Changing an antibody Fv against an HMA domain-containing protein

The target was an HMA domain-containing protein from the Bacteroidota/Chlorobiota group.

Target sequence: MEVFVFKTNIYRLNHLEKLKPVINNHKGIQAWSVDLQDIDKVLRVEAELSSPAEIIHLVNKAGFYCEELPD

Starting Fv, numbered sequentially along each chain: VH: QVQLVQSGGGLVKPGGSLRLSCAASGFTDNYNPMSWIRQAPGKGLEWVSDIMQNGAPIEYADFVKGRLTISRDNVKNSMYLHMNSLRVEDTAVYYCARYEGHGLVWGQGTLVTVSA VL: EIVMTQSPGTLSLSPGETATLSCRASQMLINNLFAWYQQRRGQAPRLLIYGASKRATDTPDRFRGSGSGTDFILTISRLEPEDFAVYYCQYDSYNSYTFGQGTKLEIK

Co-folded model of the target and the binder:
Amino acid sequence: MEVFVFKTNIYRLNHLEKLKPVINNHKGIQAWSVDLQDIDKVLRVEAELSSPAEIIHLVNKAGFYCEELPD
Amino acid sequence: QVQLVQSGGGLVKPGGSLRLSCAASGFTDNYNPMSWIRQAPGKGLEWVSDIMQNGAPIEYADFVKGRLTISRDNVKNSMYLHMNSLRVEDTAVYYCARYEGHGLVWGQGTLVTVSA
Amino acid sequence: EIVMTQSPGTLSLSPGETATLSCRASQMLINNLFAWYQQRRGQAPRLLIYGASKRATDTPDRFRGSGSGTDFILTISRLEPEDFAVYYCQYDSYNSYTFGQGTKLEIK
Repeated sequence: MEVFVFKTNIYRLNHLEKLKPVINNHKGIQAWSVDLQDIDKVLRVEAELSSPAEIIHLVNKAGFYCEELPD
Repeated sequence: QVQLVQSGGGLVKPGGSLRLSCAASGFTDNYNPMSWIRQAPGKGLEWVSDIMQNGAPIEYADFVKGRLTISRDNVKNSMYLHMNSLRVEDTAVYYCARYEGHGLVWGQGTLVTVSA
Repeated sequence: EIVMTQSPGTLSLSPGETATLSCRASQMLINNLFAWYQQRRGQAPRLLIYGASKRATDTPDRFRGSGSGTDFILTISRLEPEDFAVYYCQYDSYNSYTFGQGTKLEIK
């Protein structure tokens, strides 16, 4: 189980609703959340994945900016 | 420090068109969402539209959908509102805004007057 | 849709007094999405309070936000001349920004 964190521009409730089906249909993702109060709108993902690239692609396909945050 | 400088606006007859511009500076990236919010004379604030960094998603208030088009040029760090088929009730100060940190940073406002 | 109703519409006070401004929502709100903005005459709005109770960087400590759910309060202690302005509550609604109609704080 790996934890990945990302900076995003997801700042509204309807953005979360748009992201849900894209992320929730991925078998490798166990849990996720977006902190709308954080200035980076941090997306936190718990996943059985070898790299963050798949998550970045999913978020970009939903129409949002996504950048991995450094450790 | 983020600064938003607006231009455009003026007097136009009903049915006319205008383009409002908003130039942003004082930031290190262009990923922040931007918005238009208006204020009719003596009235409160009313949200008009949003645009994300990549030009989508775009959201419009129901009352302006179809008549106003929001766009964004990240090379020029600018946002635009192309206004068509203007009505007297569209008379307002139009503010551009950019979501920074915990809320909106606003431009100085541009007056649009629609009068016969 | 969410409707936010501010009261009073106009509040007349003197410098040094304490102002209490109310915002009531038509449904339960998420506190983290609720904010207060100040608009001085002839100026653009500026953020005062975010997350219902947290002061923005340049907001003096005499400004206090409180409340939750459907009822929110902005308290301004020891009013200064520059505090006489219009105040708006604002919510990050599902797909838009919703504003209250404003409370004008004017000098008596």

All structures and binding outcomes described here were computed predictions, and none was measured in an experiment.

The first variant was heavy Y99M, in CDR-H3, where the tyrosine lay against target Y11 and K41. Carrying this change, the binder was predicted to bind much like the starting design, which remained the current lead. Methionine kept the contact with target Y11 and gave up the one with K41, suggesting that an aromatic ring was dispensable here.

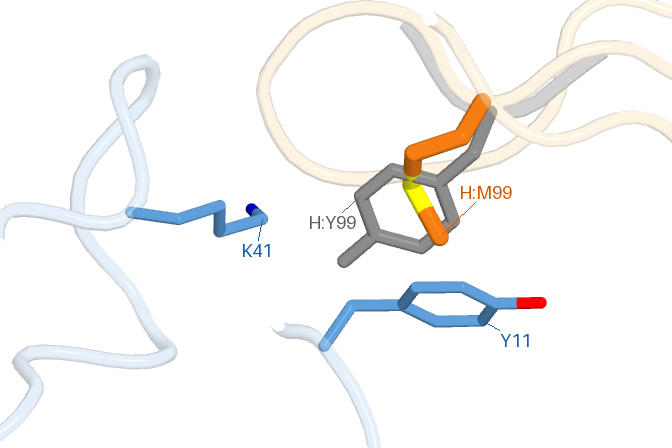
Heavy Y99M beside target Y11 and K41, with the old side chain in gray, the new one in orange and target residues in blue. Throughout, dashed lines are the polar contacts of just the one model drawn; some don't hold up in repeat predictions, and the text doesn't count them.

Heavy M52I + heavy N54S altered CDR-H2. The methionine touched target N9, Y11, H15 and F64, while the asparagine had no steady partner. With both changes introduced, the modelled complex was about as tight as before, and neither was kept. Isoleucine still reached target Y11 and F64, and serine grazed target G63. Some packing was lost elsewhere too, but retaining the two aromatic partners may have been enough.

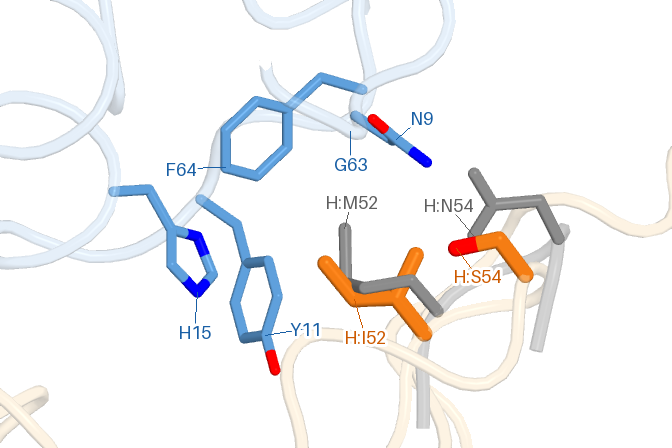
Heavy M52I + heavy N54S with target N9, Y11, H15, G63 and F64.

Light D92T + light N95D changed CDR-L3, where the aspartate had no consistent target contact and the asparagine rested on target N14. This variant was expected to be better able to bind, and it became the current lead. Light T92 packed against target Y11 and R12, and light D95 stayed on target N14. Light S93 gained a backbone hydrogen bond to target R12, although heavy Q53 left target Y65. A closer fit around target Y11 and R12 could explain the gain, but neither change was tested alone.

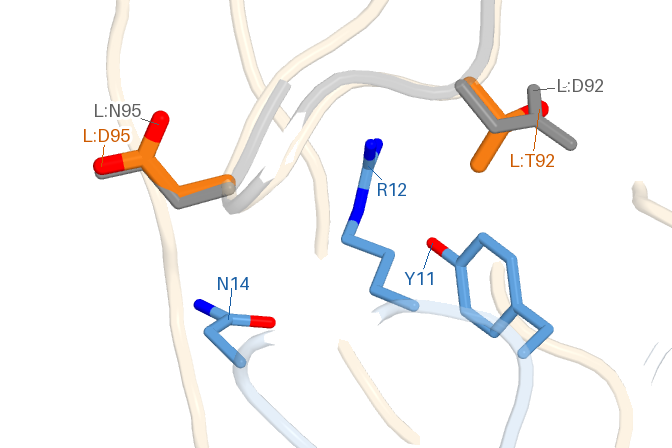
Light D92T + light N95D with target Y11, R12 and N14.

Light L33N + light Y50E replaced a CDR-L1 leucine that touched target L13 and L36 and a framework tyrosine that lay against target Q37. The result was a large loss of predicted affinity, and the pair was dropped. The binder could not be placed reliably, so there were no new contacts to read. Exchanging two largely nonpolar surfaces for polar ones may have removed useful packing.

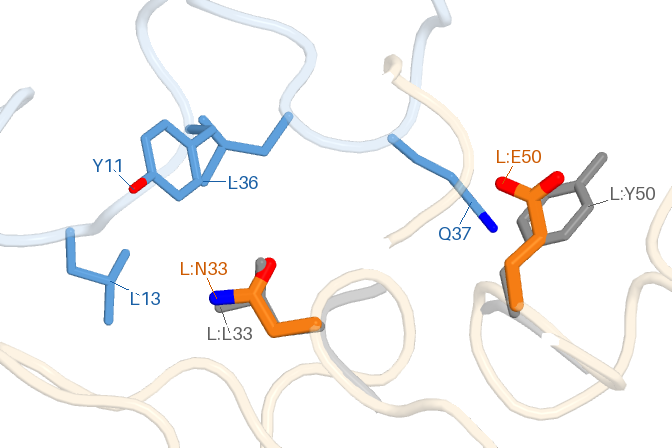
Light L33N + light Y50E, laid onto the earlier design's pose, with target Y11, L13, L36 and Q37.

Light Y50A + light G51R changed the same tyrosine and the adjacent CDR-L2 glycine, which only brushed target Q37. The computed verdict was strongly destabilizing for binding, and the current lead stood. Again the position of the binder was uncertain. Both variants that removed light Y50 fared badly, hinting that its ring mattered, but each carried a second change. Here, a long charged side chain in place of glycine could also have been responsible.

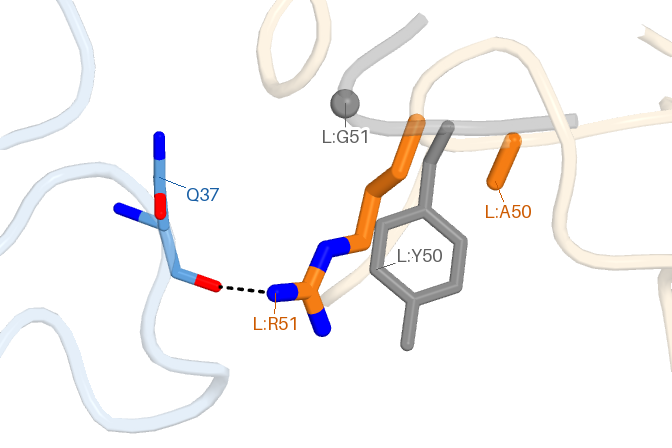
Light Y50A + light G51R with target Q37.

Light S93Y put a large aromatic residue into CDR-L3, where serine made a backbone hydrogen bond to target R12. Once the change was made, the binder was predicted to grip more loosely than the current lead, so serine stayed. No dependable arrangement of the complex emerged. The loop may have accommodated the extra bulk poorly, though there were no contacts to confirm this.

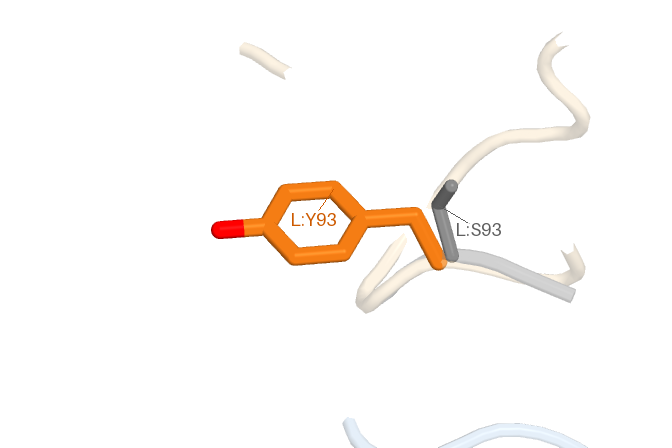
Light S93Y, with no target residue close enough to be drawn.

Heavy D50W + heavy Q53S replaced two polar residues in CDR-H2. The aspartate formed a hydrogen bond with target Y11 and a salt bridge with R12, and the glutamine hydrogen-bonded to target N9 and the backbone of G63. Carrying both changes, the binder bound far worse in the prediction and was set aside. Its pose was too uncertain to interpret. Tryptophan cannot form a salt bridge and serine has less reach than glutamine, so either change might have disrupted these polar interactions.

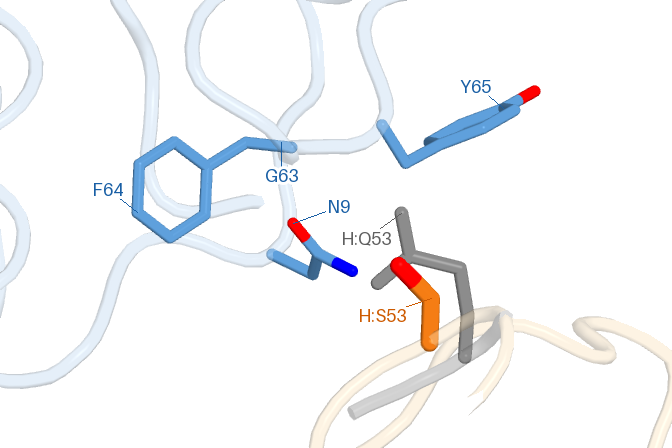
Heavy Q53S, laid onto the earlier design's pose, with target N9, G63, F64 and Y65.

Heavy P57I changed a CDR-H2 proline that only skimmed target K18 and G63. When it was introduced, the modelled complex was much tighter, and this variant became the current lead. Isoleucine settled against target K18, G63 and F64, and heavy Q53 also gained packing on target F64. The branched hydrocarbon probably filled space that proline had left open, beside the phenylalanine ring and the nonpolar stem of the lysine.

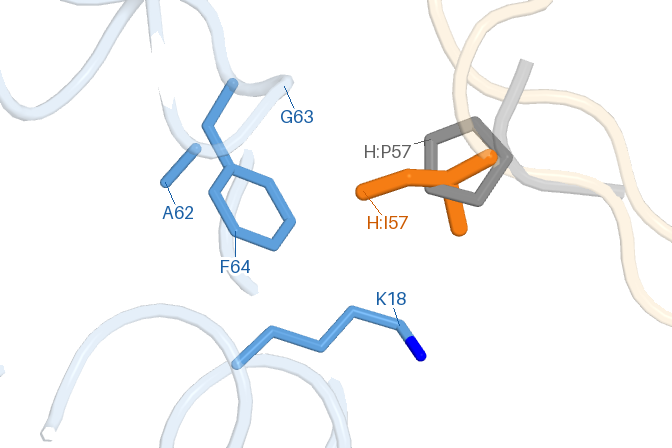
Heavy P57I with target K18, A62, G63 and F64.

Heavy Y99M + light N32V replaced the tyrosine on target Y11 and K41 together with a CDR-L1 asparagine that touched and hydrogen-bonded to target Q37. The variant was predicted to leave the binder better able to bind, and both changes entered the current lead. Methionine retained target Y11, and valine lay against target Q37 without the hydrogen bond. Light Y94 gained a backbone hydrogen bond to target N14, while light T92 and Y97 lost their packing on target R12. Heavy Y99M had been neutral alone, which pointed toward the valine, although that comparison used an earlier design.

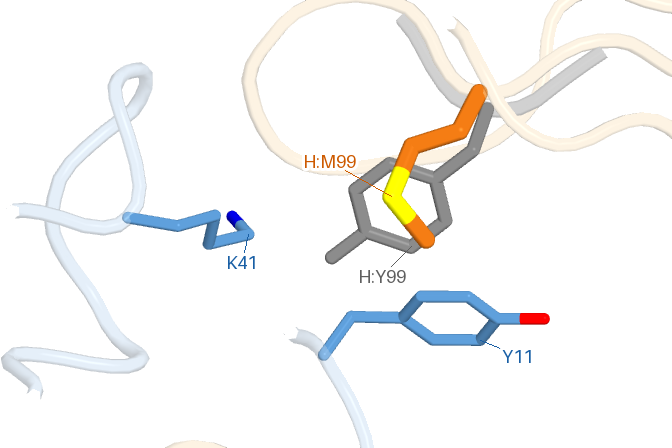
Heavy Y99M with target Y11 and K41.

Light G51N added a side chain to the CDR-L2 position that brushed target Q37. Predicted affinity came out about level, and glycine was retained. Asparagine made only the same glancing contact, while heavy H102 and light K54 both lost their interactions with target Q37. The position apparently had room for a modest side chain but offered it little to hold.

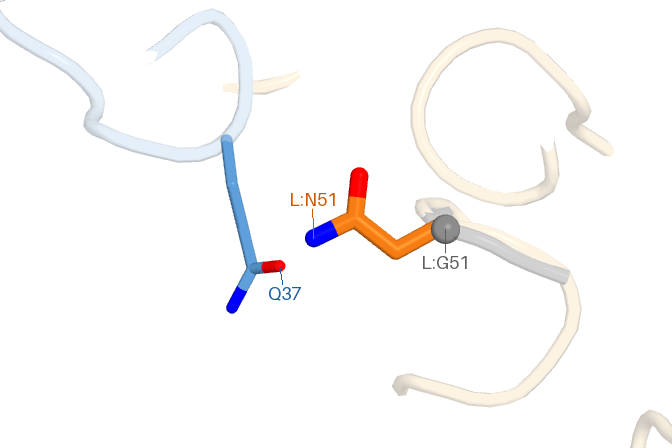
Light G51N with target Q37.

Light Y94F + light Y97I changed two CDR-L3 tyrosines. The first lay across target L13, N14 and E17 and made backbone hydrogen bonds with N14, and the second touched target Y11. The pair was computed to destabilize binding and was not kept. Phenylalanine preserved the contacts of light Y94, whereas isoleucine lost target Y11 and only grazed R12. A backbone hydrogen bond to target R12 also shifted from light S93 to light D95. Losing the ring at light 97 seemed the likelier cause, though the changes were not separated.

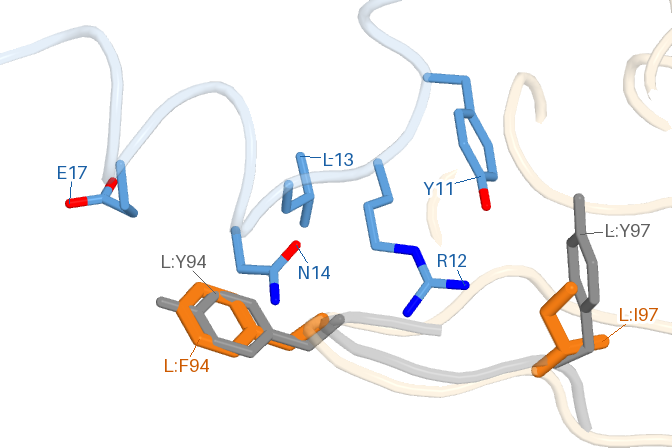
Light Y94F + light Y97I with target Y11, R12, L13, N14 and E17.

Heavy Y31M + light L33E altered the first CDR of each chain. The tyrosine packed against target K7 and Y65, hydrogen-bonded to K7 and made a backbone hydrogen bond to N9, while the leucine touched target L13. With these changes made, the expected grip was far looser, and the current lead stayed. Methionine kept the packing and the backbone bond but lost the hydrogen bond to target K7. Glutamate merely skirted target Y11, R12, L13 and L36. A charge beside two leucines was plausibly costly, and the missing hydrogen bond may have contributed.

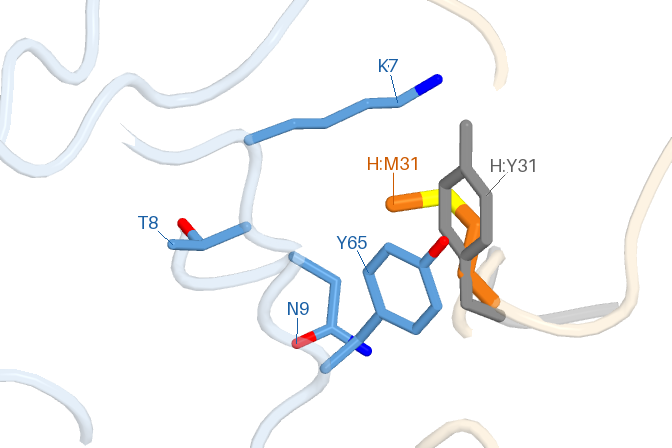
Heavy Y31M with target K7, T8, N9 and Y65.

Heavy G101P replaced a CDR-H3 glycine that was in faint contact with target I39 and K41. Carrying proline, the binder was predicted to bind worse than the current lead, so glycine remained. Proline packed against target I39 and made a backbone hydrogen bond to K41, but heavy H102 lost its bond to the backbone of target Q37. That bond had also vanished without penalty with light G51N, so the contacts alone did not explain the result. Proline's restricted backbone may have strained the loop.

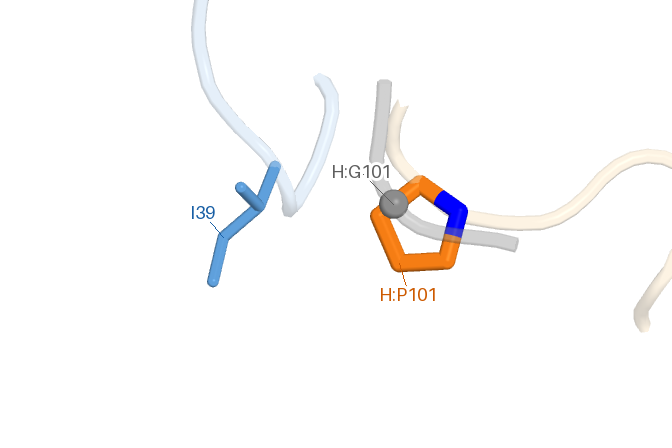
Heavy G101P with target I39.

Light S93Y was then tried on the updated current lead, where serine still made its backbone hydrogen bond to target R12. With tyrosine introduced, the modelled complex was again weaker, and the change was discarded. This time the bond could be seen to survive, so its loss was not the explanation. Both attempts were consistent with a loop that preferred a small residue here.

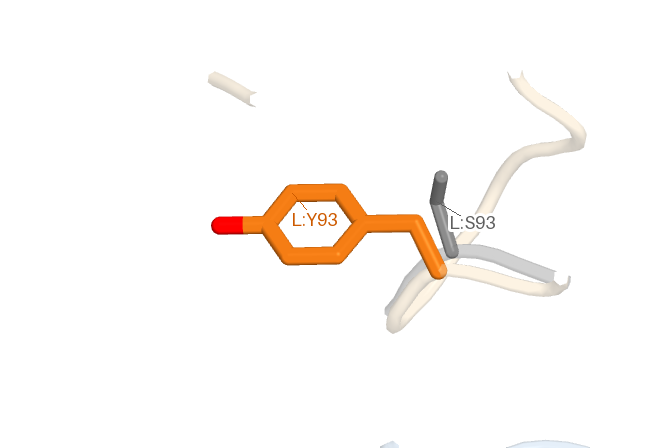
Light S93Y in close-up, with no target residue near enough to appear.

Heavy Y31S + light Y97K replaced the heavy-chain tyrosine that engaged target K7, N9 and Y65 and the light-chain tyrosine on target Y11. This variant was expected to be far less able to bind and was not carried forward. Serine kept contact with target N9 and Y65 but lost K7. Lysine gave up target Y11 and brought a positive charge close to target R12. Repulsion from that arginine and the loss of both rings were plausible causes, in unknown proportions.

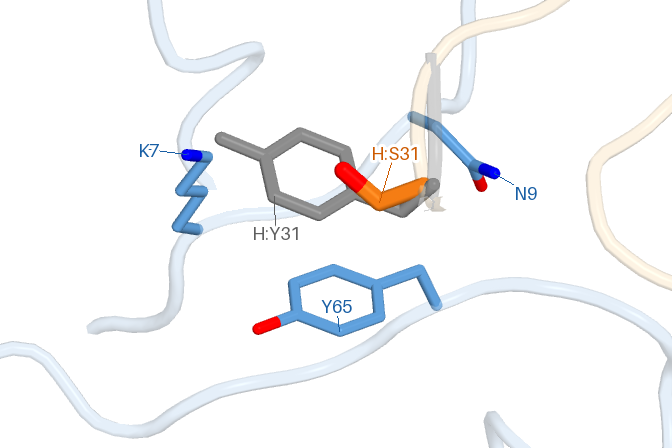
Heavy Y31S with target K7, N9 and Y65.

Heavy D29E lengthened an acidic side chain in CDR-H1. The aspartate had formed a salt bridge with target K7 in the starting design but scarcely reached it in the current lead. Predicted affinity was essentially unchanged, and aspartate stayed. Glutamate found no steady partner, suggesting that this position contributed little by then.

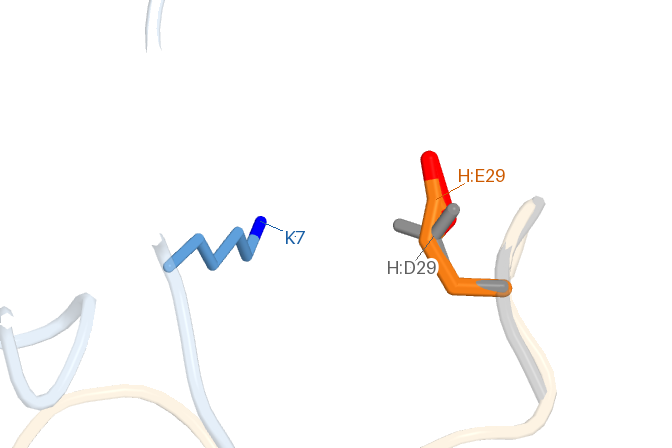
Heavy D29E with target K7.

Heavy M99I put a branched side chain where the CDR-H3 methionine rested on target Y11. The computed verdict was neutral for binding, and methionine was kept. Isoleucine touched the same target residue. Together with the earlier exchange of tyrosine for methionine, this suggested that several hydrophobic shapes could serve against that ring.

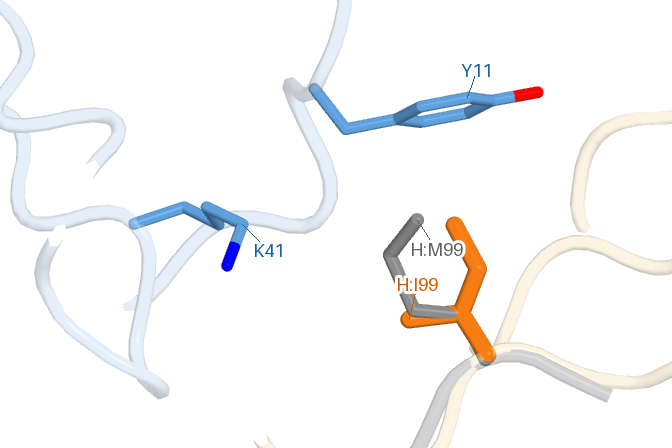
Heavy M99I with target Y11 and K41.

Heavy D50Y + light I30L replaced the aspartate bonded to target Y11 and R12 and a CDR-L1 isoleucine on target L13. Once both changes were made, the predicted grip was looser, and the current lead was retained. Leucine still touched target L13. Tyrosine packed against target R12 and hydrogen-bonded to H15, but the salt bridge was gone. Elsewhere, contacts were gained with target Y11 and R12 and lost with target L13, N14 and Q37. Both variants lacking heavy D50 lost ground, which suggested a role for its charge or small size, although neither isolated it.

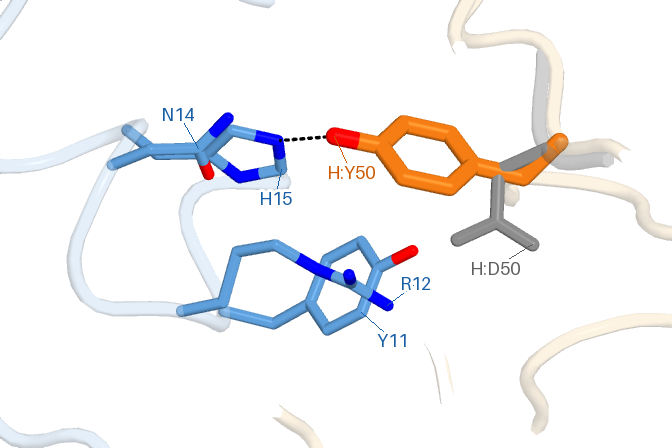
Heavy D50Y with target Y11, R12, N14 and H15.

The best design overall carried heavy P57I + heavy Y99M + light N32V + light D92T + light N95D. It was predicted to bind far better than the start, and its interface was modelled with confidence.

Final sequence: VH: QVQLVQSGGGLVKPGGSLRLSCAASGFTDNYNPMSWIRQAPGKGLEWVSDIMQNGAIIEYADFVKGRLTISRDNVKNSMYLHMNSLRVEDTAVYYCARMEGHGLVWGQGTLVTVSA VL: EIVMTQSPGTLSLSPGETATLSCRASQMLINVLFAWYQQRRGQAPRLLIYGASKRATDTPDRFRGSGSGTDFILTISRLEPEDFAVYYCQYTSYDSYTFGQGTKLEIK

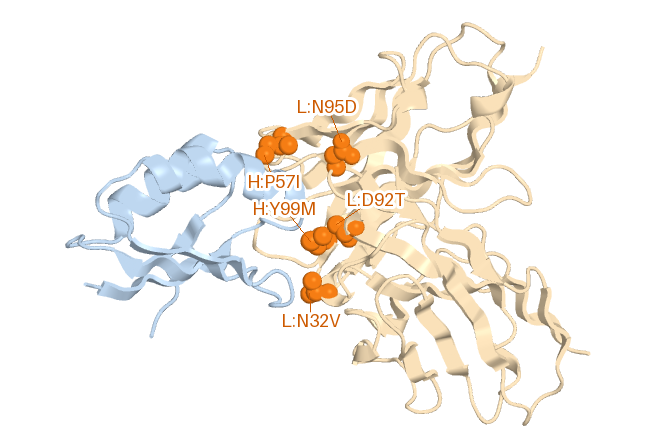
The whole final complex, with the target in pale blue, the binder in pale orange and the side chains that differ from the start as orange spheres.

The predictions favored a binder that enclosed the target stretch from N9 to N14 with both chains. Target Y11 was surrounded by heavy P33, M52 and M99 and light T92 and Y97, with some freedom of hydrophobic shape at heavy 52 and 99. Target R12 was met by an acid at heavy 50 and by backbone hydrogen bonds from light S93 and S96. Target L13 took nonpolar side chains at light 30 and 33 and a ring at light 94, while heavy E59 and the backbone of light Y94 held target N14.

Around that center, the clearest predicted gain came from isoleucine at heavy 57, against target K18, G63 and F64. The favored design also kept tyrosine at heavy 31 for target K7 and Y65, glutamine at heavy 53 for target N9 and G63, and valine at light 32 against target Q37. The predictions argued directly against tyrosine at light 93 and proline at heavy 101. On the less certain evidence of paired changes, they also favored avoiding polar or charged residues at light 33, a positive charge near target R12, bulky aromatics in place of heavy D50, and removal of the tyrosines at heavy 31, light 50 and light 97.